Side-chain swaps in a minibinder against a cyclophilin-like protein

The target is a cyclophilin-like domain-containing protein from Ramlibacter albus, possibly a single domain of it: MKIVIEIDGKPIAATLDDTTMGREFAAMLPLTLTLTDYGNMEKVAELPRKLAPRDAPRGADPDIGDIAYYPAWGKVRIFYKDLGYLDGLVKLGSIDASIAPLQVPGPLRVVIKRLEPAR

The starting binder has 92 residues: MSEEEKEIKEYRKQIRDLVEEAIKIIEEGFDKEKIEEILKKMKEIVSKIPKDKNKARPDVQMLTNLFKKDAEKNKDQILSLFKQMKEGIDEQ

Predicted starting complex, target first:
Amino acid sequence: MKIVIEIDGKPIAATLDDTTMGREFAAMLPLTLTLTDYGNMEKVAELPRKLAPRDAPRGADPDIGDIAYYPAWGKVRIFYKDLGYLDGLVKLGSIDASIAPLQVPGPLRVVIKRLEPAR
Amino acid sequence: MSEEEKEIKEYRKQIRDLVEEAIKIIEEGFDKEKIEEILKKMKEIVSKIPKDKNKARPDVQMLTNLFKKDAEKNKDQILSLFKQMKEGIDEQ
Repeated sequence: MKIVIEIDGKPIAATLDDTTMGREFAAMLPLTLTLTDYGNMEKVAELPRKLAPRDAPRGADPDIGDIAYYPAWGKVRIFYKDLGYLDGLVKLGSIDASIAPLQVPGPLRVVIKRLEPAR
Repeated sequence: MSEEEKEIKEYRKQIRDLVEEAIKIIEEGFDKEKIEEILKKMKEIVSKIPKDKNKARPDVQMLTNLFKKDAEKNKDQILSLFKQMKEGIDEQ
């Protein structure tokens, strides 16, 4: 599923995986979130409700630009540094464009939404 | 409070104390052996907490990965993560 992450009105293309967790995240859209830096390695935000970890693998090795979820935190995570394998991490999708706008230090207010057809 | 909840609360206190110790060590001069020992103790404690209640496990795993990769190069990231971890524990 194609989605957009808007930062300061600028759209960043992303794709959600066709998985149970990816579809459950998509069902929550649109979302307005404040992404904050965690460990100088990722942007994170709390979701308004927790996703159920169904059919999820034991963990994942996220690439830069991956969008993921950690159930015990209830937070979406977008990685901008390579961290290695993380147990319990569920991949939701990935950024299709440059990750540079997400590497800007400090809080980012974003709108995450499904990609709508052009008018 | 159930017996499980009391045990988890005690484990969180132990993790918080270890995090505070690690921050002090890093700010004093980044003693790799002392930080590695703290990480080993933290890994042991998080192994005892059920996965659905284990908010500290991702931090310990991230710290361990950063430390193994290049502890001195990642000093600032390790310190930042310990501080964020402490802040998160104090809000629980």

The site combines target strand residues, including Tyr38, Met41, Tyr70 and Arg77, with loops bearing Gly39, Asn40, Trp73 and the stretch from Lys81 to Gly88. The binder meets it with helices 3 and 4 and the loop before helix 3. All structures and changes in binding here come from computation, not experiment. Each variant is compared with the baseline, the best design so far.

We begin with Pro58Thr in helix 3, where the proline rests against target Tyr70 and Trp73. The modelled interface improves, and the swap is kept. Threonine gives up Trp73 but holds Tyr70 and hydrogen-bonds to target Arg77, while binder Met62 gains contact with target Leu86. The hydroxyl probably helps by offering the arginine a partner that proline cannot.

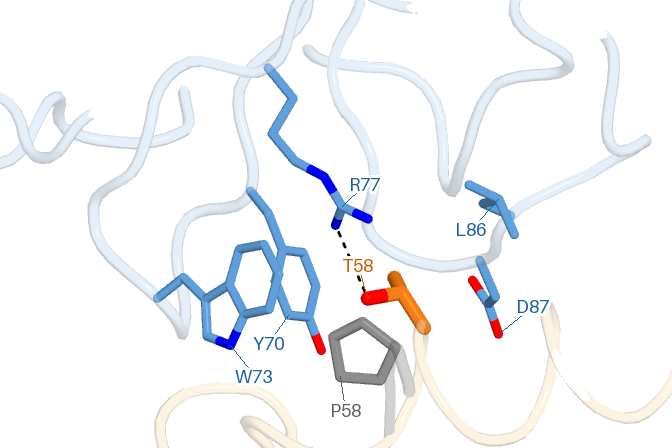
Pro58Thr near target Tyr70, Trp73 and Arg77, with the old side chain gray, the new one orange and target residues blue. These views use one predicted model apiece and draw its polar contacts as dashes; the text follows the consensus of the predictions, so the two can differ.

Leu66His changes a helix 3 leucine that touches target Met41 and Leu83. The variant is far inferior by the score and is dropped. No reliable binding arrangement emerges, perhaps because a polar ring suits these greasy neighbors poorly.

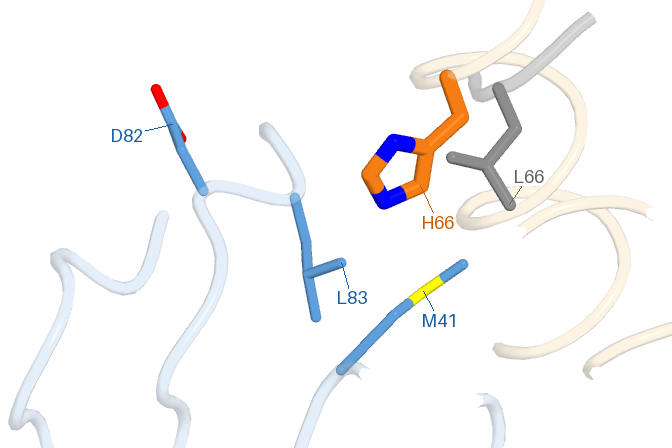
Leu66His beside target Met41 and Leu83.

In helix 4, Gln84Asp replaces a glutamine that contacts target Tyr38 and hydrogen-bonds to the backbone of Asp37 and Gly39. This swap is predicted to stabilize the complex and joins the baseline. Aspartate loses only the Asp37 bond, while binder Ser80 gains target Gly39 and Asn40, and binder Leu81 reaches target Met41. The shorter side chain may let the helix settle closer.

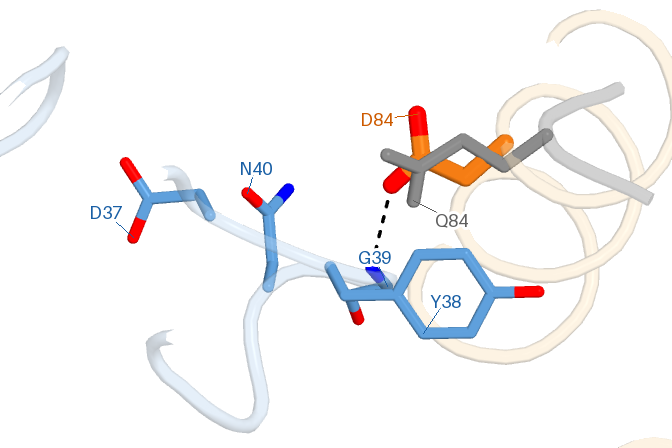
Gln84Asp with target Asp37, Tyr38 and Gly39.

Lys55Met alters a loop lysine that now hydrogen-bonds to target Tyr38 and lies against Trp73. It underperforms in silico, so lysine stays. Methionine preserves the Trp73 contact but not the hydrogen bond, a plausible source of the loss.

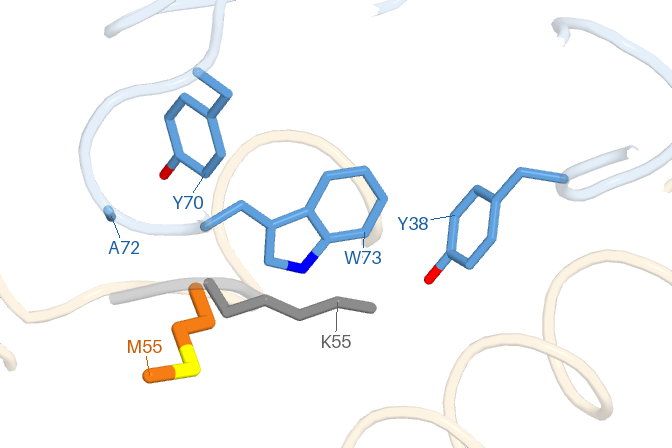
Lys55Met near target Tyr38 and Trp73.

Met62Lys exchanges the helix 3 methionine that nestles against target Leu83 and Leu86. The modelled interface deteriorates sharply, and the swap is discarded. The binder cannot be placed with confidence; burying a charge against leucines is probably costly.

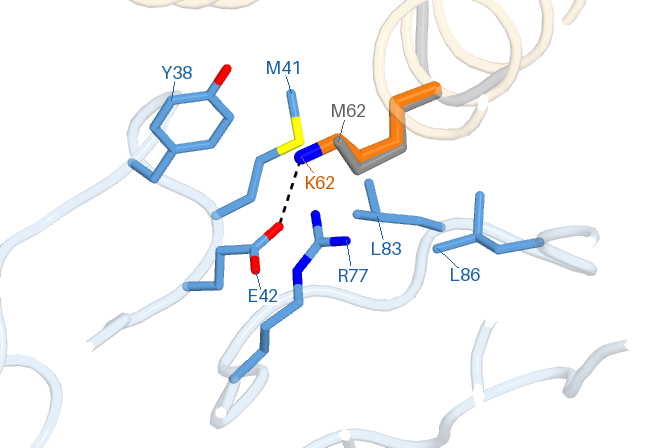
Met62Lys among target Met41, Arg77, Leu83 and Leu86.

Next comes Leu81Gly, at a helix 4 leucine touching target Tyr38, Gly39 and Met41. It is predicted to be very harmful, and leucine remains. The bound arrangement is again uncertain. Glycine removes the nonpolar side chain and may also loosen the helix.

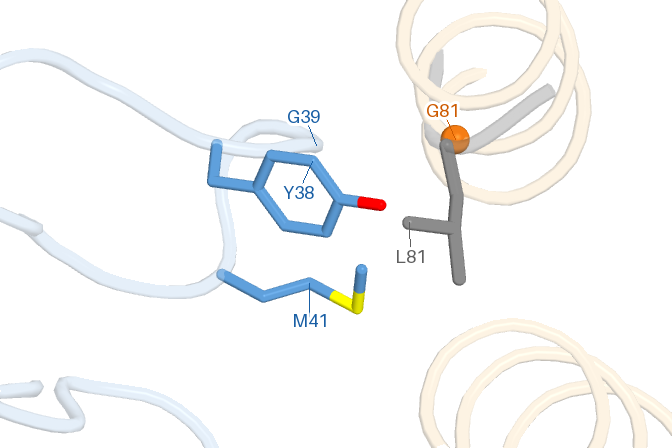
Leu81Gly beside target Tyr38, Gly39 and Met41.

Lys55Pro returns to the loop lysine contacting target Tyr38 and Trp73. The variant is inferior by the score and is set aside. Like methionine, proline touches Trp73 without bonding to Tyr38, suggesting that the bond has value in this loop.

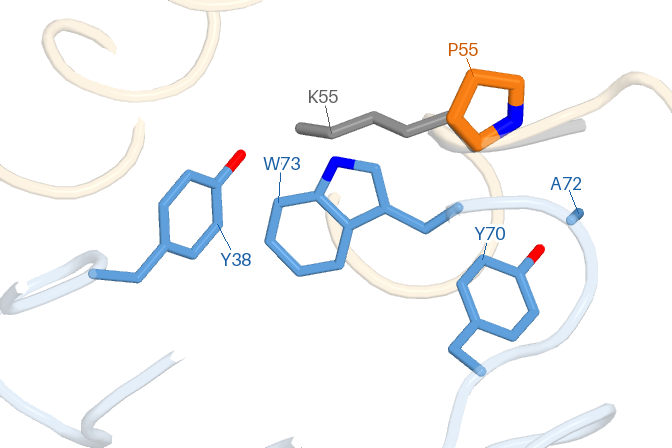
Lys55Pro near target Tyr38 and Trp73.

Ser80Gln lengthens a helix 4 residue that touches target Gly39 and hydrogen-bonds to Asn40. The modelled interface is about as good as before, and the baseline keeps serine. Glutamine retains Gly39 but loses the bond, which therefore seems to contribute little.

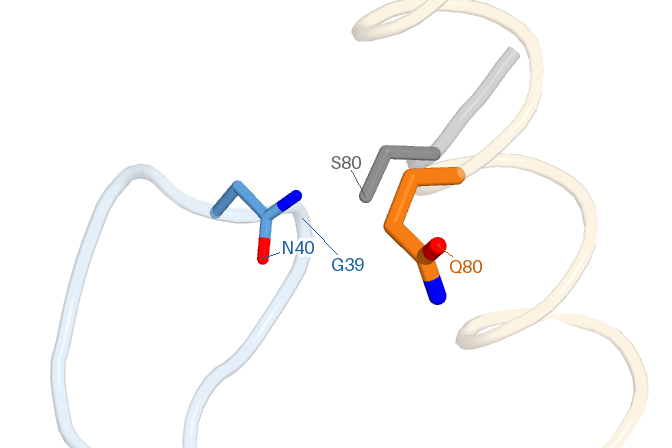
Ser80Gln with target Gly39 and Asn40.

Asp59Met + Gln77Trp alters both helices. Binder Asp59 contacts and hydrogen-bonds to target Tyr38; binder Gln77 bonds to the target backbone at Gly39 and Asn40 and touches Met41. The pair underperforms in silico and is not kept. Methionine lies against target Tyr38 and Trp73 with no hydrogen bond. Tryptophan contacts target Asn40, Met41 and Lys81 but loses the Gly39 bond. Added bulk may not repay the lost polar contacts, though neither swap can be blamed alone.

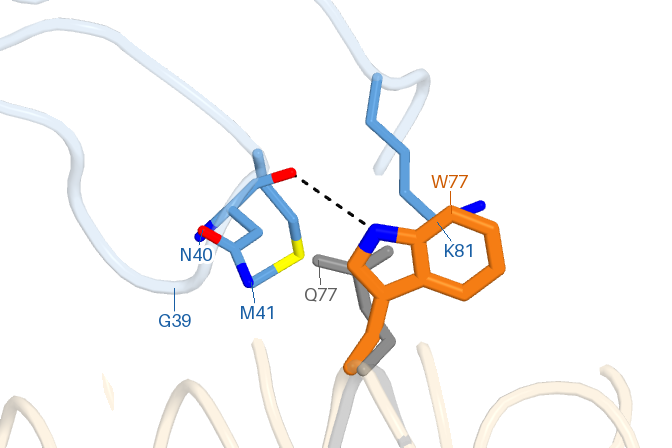
Gln77Trp near target Asn40, Met41 and Lys81.

Gln77Asn shortens that same glutamine facing target Gly39, Asn40 and Met41. It is predicted to be helpful and enters the baseline. Asparagine preserves the backbone bonds and the Met41 contact and also touches target Lys81, while binder Ser80 settles against target Asn40. A shorter amide may make the same bonds with less flexibility to surrender.

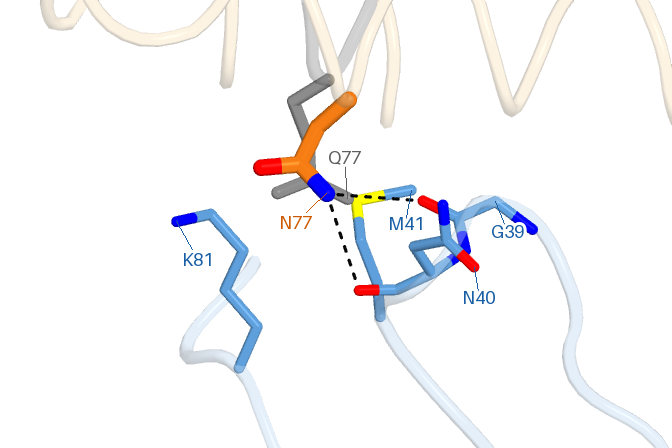
Gln77Asn with target Gly39, Asn40, Met41 and Lys81.

Asn77Asp + Asp84Leu changes two helix 4 residues that bond to the target backbone, the first at Gly39 and Asn40, the second at Gly39. Together they are predicted to destabilize the complex, so the baseline stands. Binder Asp77 forms a salt bridge with target Lys81 and a hydrogen bond with Asn40, and binder Leu84 still touches target Tyr38. Neither bonds to Gly39, and binder Leu66 loses target Met41. Lost backbone bonding may outweigh the new charge pair, but the two effects cannot be separated.

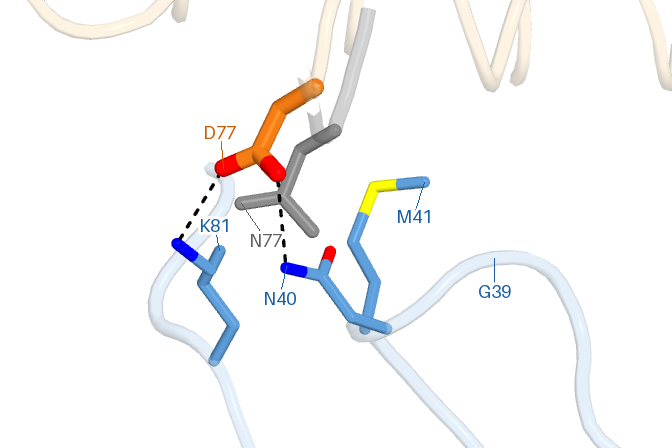
Asn77Asp near target Gly39, Asn40 and Lys81.

Lys55Pro is now tried on the baseline carrying Asn77, where the lysine still contacts target Tyr38 and Trp73. The modelled interface deteriorates, and lysine stays. Proline again lacks the Tyr38 bond. Binder Lys51 gains a salt bridge to target Asp87, apparently too little compensation, while binder Arg57 loses its packing there.

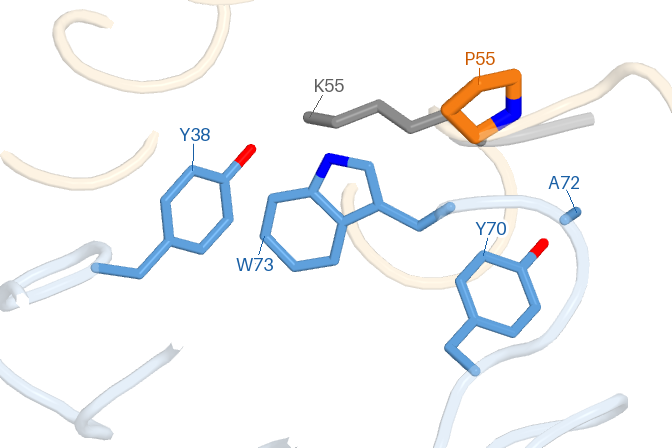
Lys55Pro beside target Tyr38, Tyr70 and Trp73.

Met1Pro changes the binder's first residue, which has no lasting contact with the target. It is predicted to be harmless but brings no gain and is not adopted. Proline makes no steady contact either, as expected so far from the site.

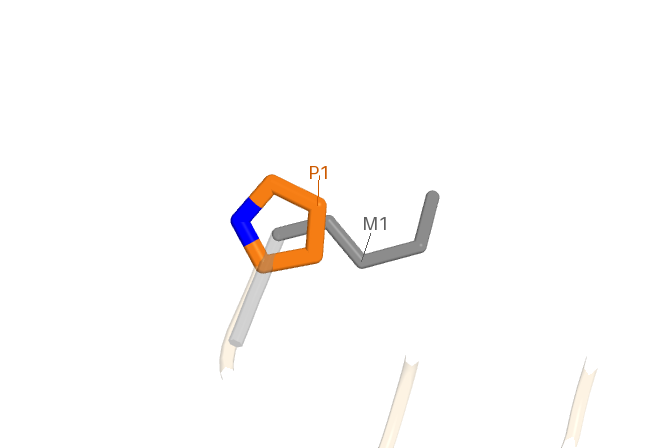
Met1Pro, with no target residue near enough to draw.

Lys55Pro + Ala56Asp replaces the lysine touching target Tyr38 and Trp73 along with its neighbor at the start of helix 3, which has no steady target contact. The pair outperforms the baseline in silico, and both swaps are carried forward. Proline touches Trp73, and aspartate finds no lasting partner. Since proline alone underperforms on this same baseline, Asp56 makes the difference, at least alongside Pro55. The contacts do not explain why; one possibility is that a negative charge steadies the helix's amino end.

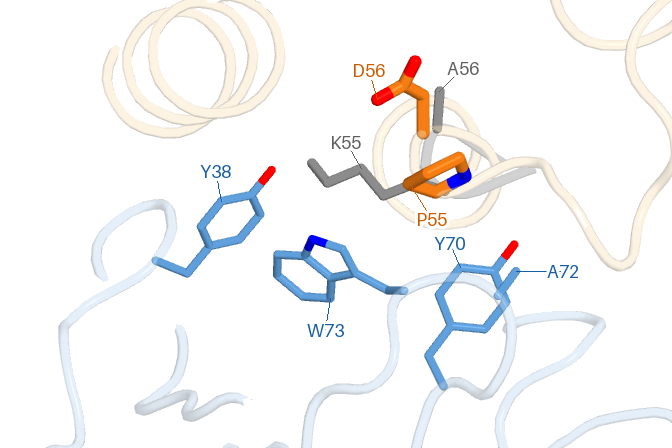
Lys55Pro + Ala56Asp near target Tyr38, Tyr70 and Trp73.

Leu81Gln revisits the leucine lying against target Tyr38, Gly39 and Met41. Predicted to be harmful, it is left out. Glutamine reaches Tyr38 and Met41 but not Gly39, and binder Ser80 loses its packing against target Asn40. Taken with the glycine result, this suggests a need for both bulk and nonpolar character.

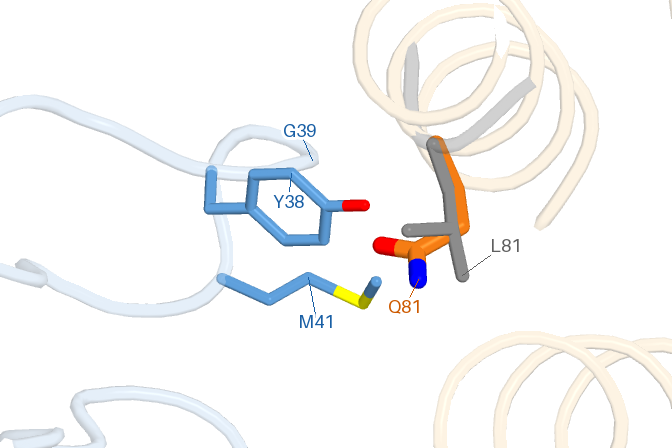
Leu81Gln with target Tyr38, Gly39 and Met41.

Lys69His replaces a helix 3 lysine that only grazes target Asp82. The variant is roughly equal by the score, and the baseline is unchanged. Histidine has no persistent target contact, so the position appears peripheral.

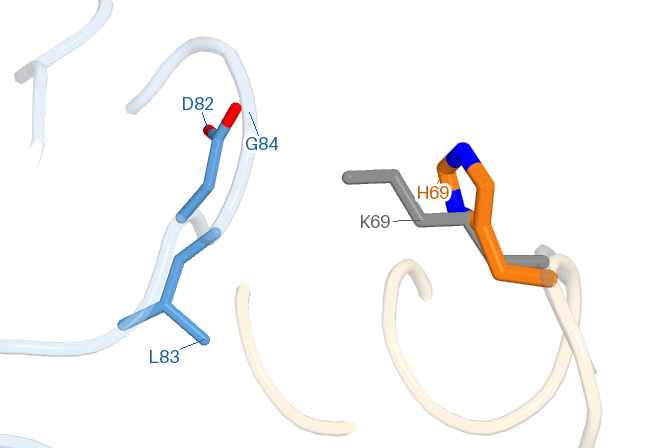
Lys69His near target Asp82, Leu83 and Gly84.

Met62Tyr puts an aromatic ring where methionine meets target Leu83 and Leu86. It underperforms greatly in silico and is rejected. Tyrosine keeps both leucines and adds target Met41, Glu42, Arg77 and Phe79, hydrogen-bonding to Glu42 and Arg77. However, binder Leu66 loses target Leu83, and binder Ser80 no longer rests against target Asn40. The ring may displace its neighbors, a reminder that more contacts need not mean a better fit.

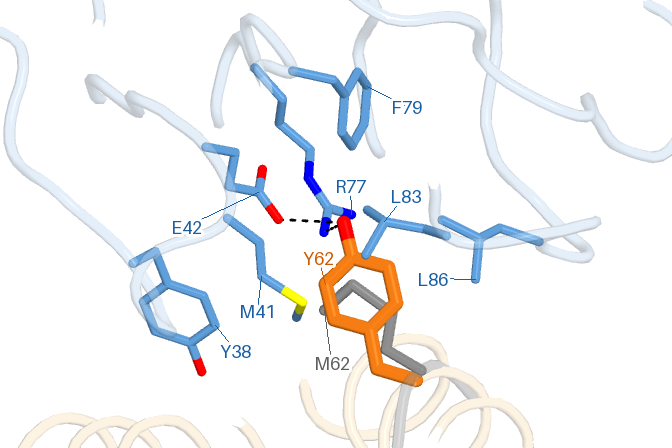
Met62Tyr among target Glu42, Arg77, Phe79, Leu83 and Leu86.

The best design carries Lys55Pro + Ala56Asp + Pro58Thr + Gln77Asn + Gln84Asp. It is far superior to the start by the score, and its interface is predicted with confidence. Its sequence is: MSEEEKEIKEYRKQIRDLVEEAIKIIEEGFDKEKIEEILKKMKEIVSKIPKDKNPDRTDVQMLTNLFKKDAEKNKDNILSLFKDMKEGIDEQ

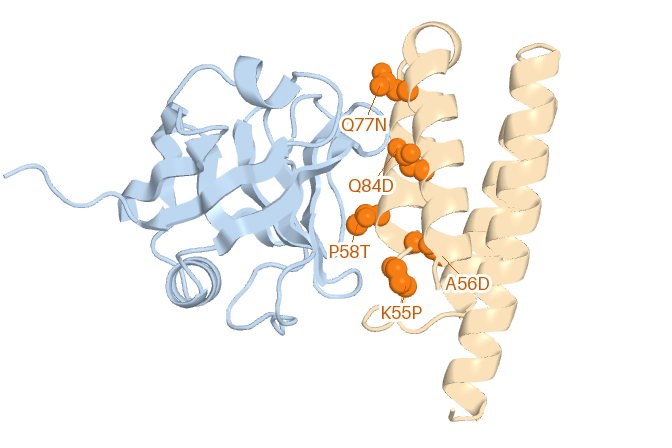
The final complex, with the target pale blue, the binder pale orange and side chains that differ from the start as orange spheres.

What does this target want? The predictions favor a nonpolar center of binder Met62, Leu66 and Leu81, covering target Tyr38, Met41, Leu83 and Leu86. Around it they favor short polar side chains: binder Thr58 for target Arg77, and binder Asn77 and Asp84 for the target backbone around Gly39. The modelled complex also retains hydrogen bonds from binder Asp59 to target Tyr38, and from binder Arg57, Gln61 and Asn65 to the target loop spanning Leu83 to Asp87, though no variant tests these individually.

On the binder, the predictions disfavor lysine or tyrosine at 62, histidine at 66, glycine or glutamine at 81, and combinations that trade away bonds to the target backbone for bulk or charge. Proline at 55 is favored only with aspartate at 56, while positions 1, 69 and 80 appear indifferent to the swaps tried.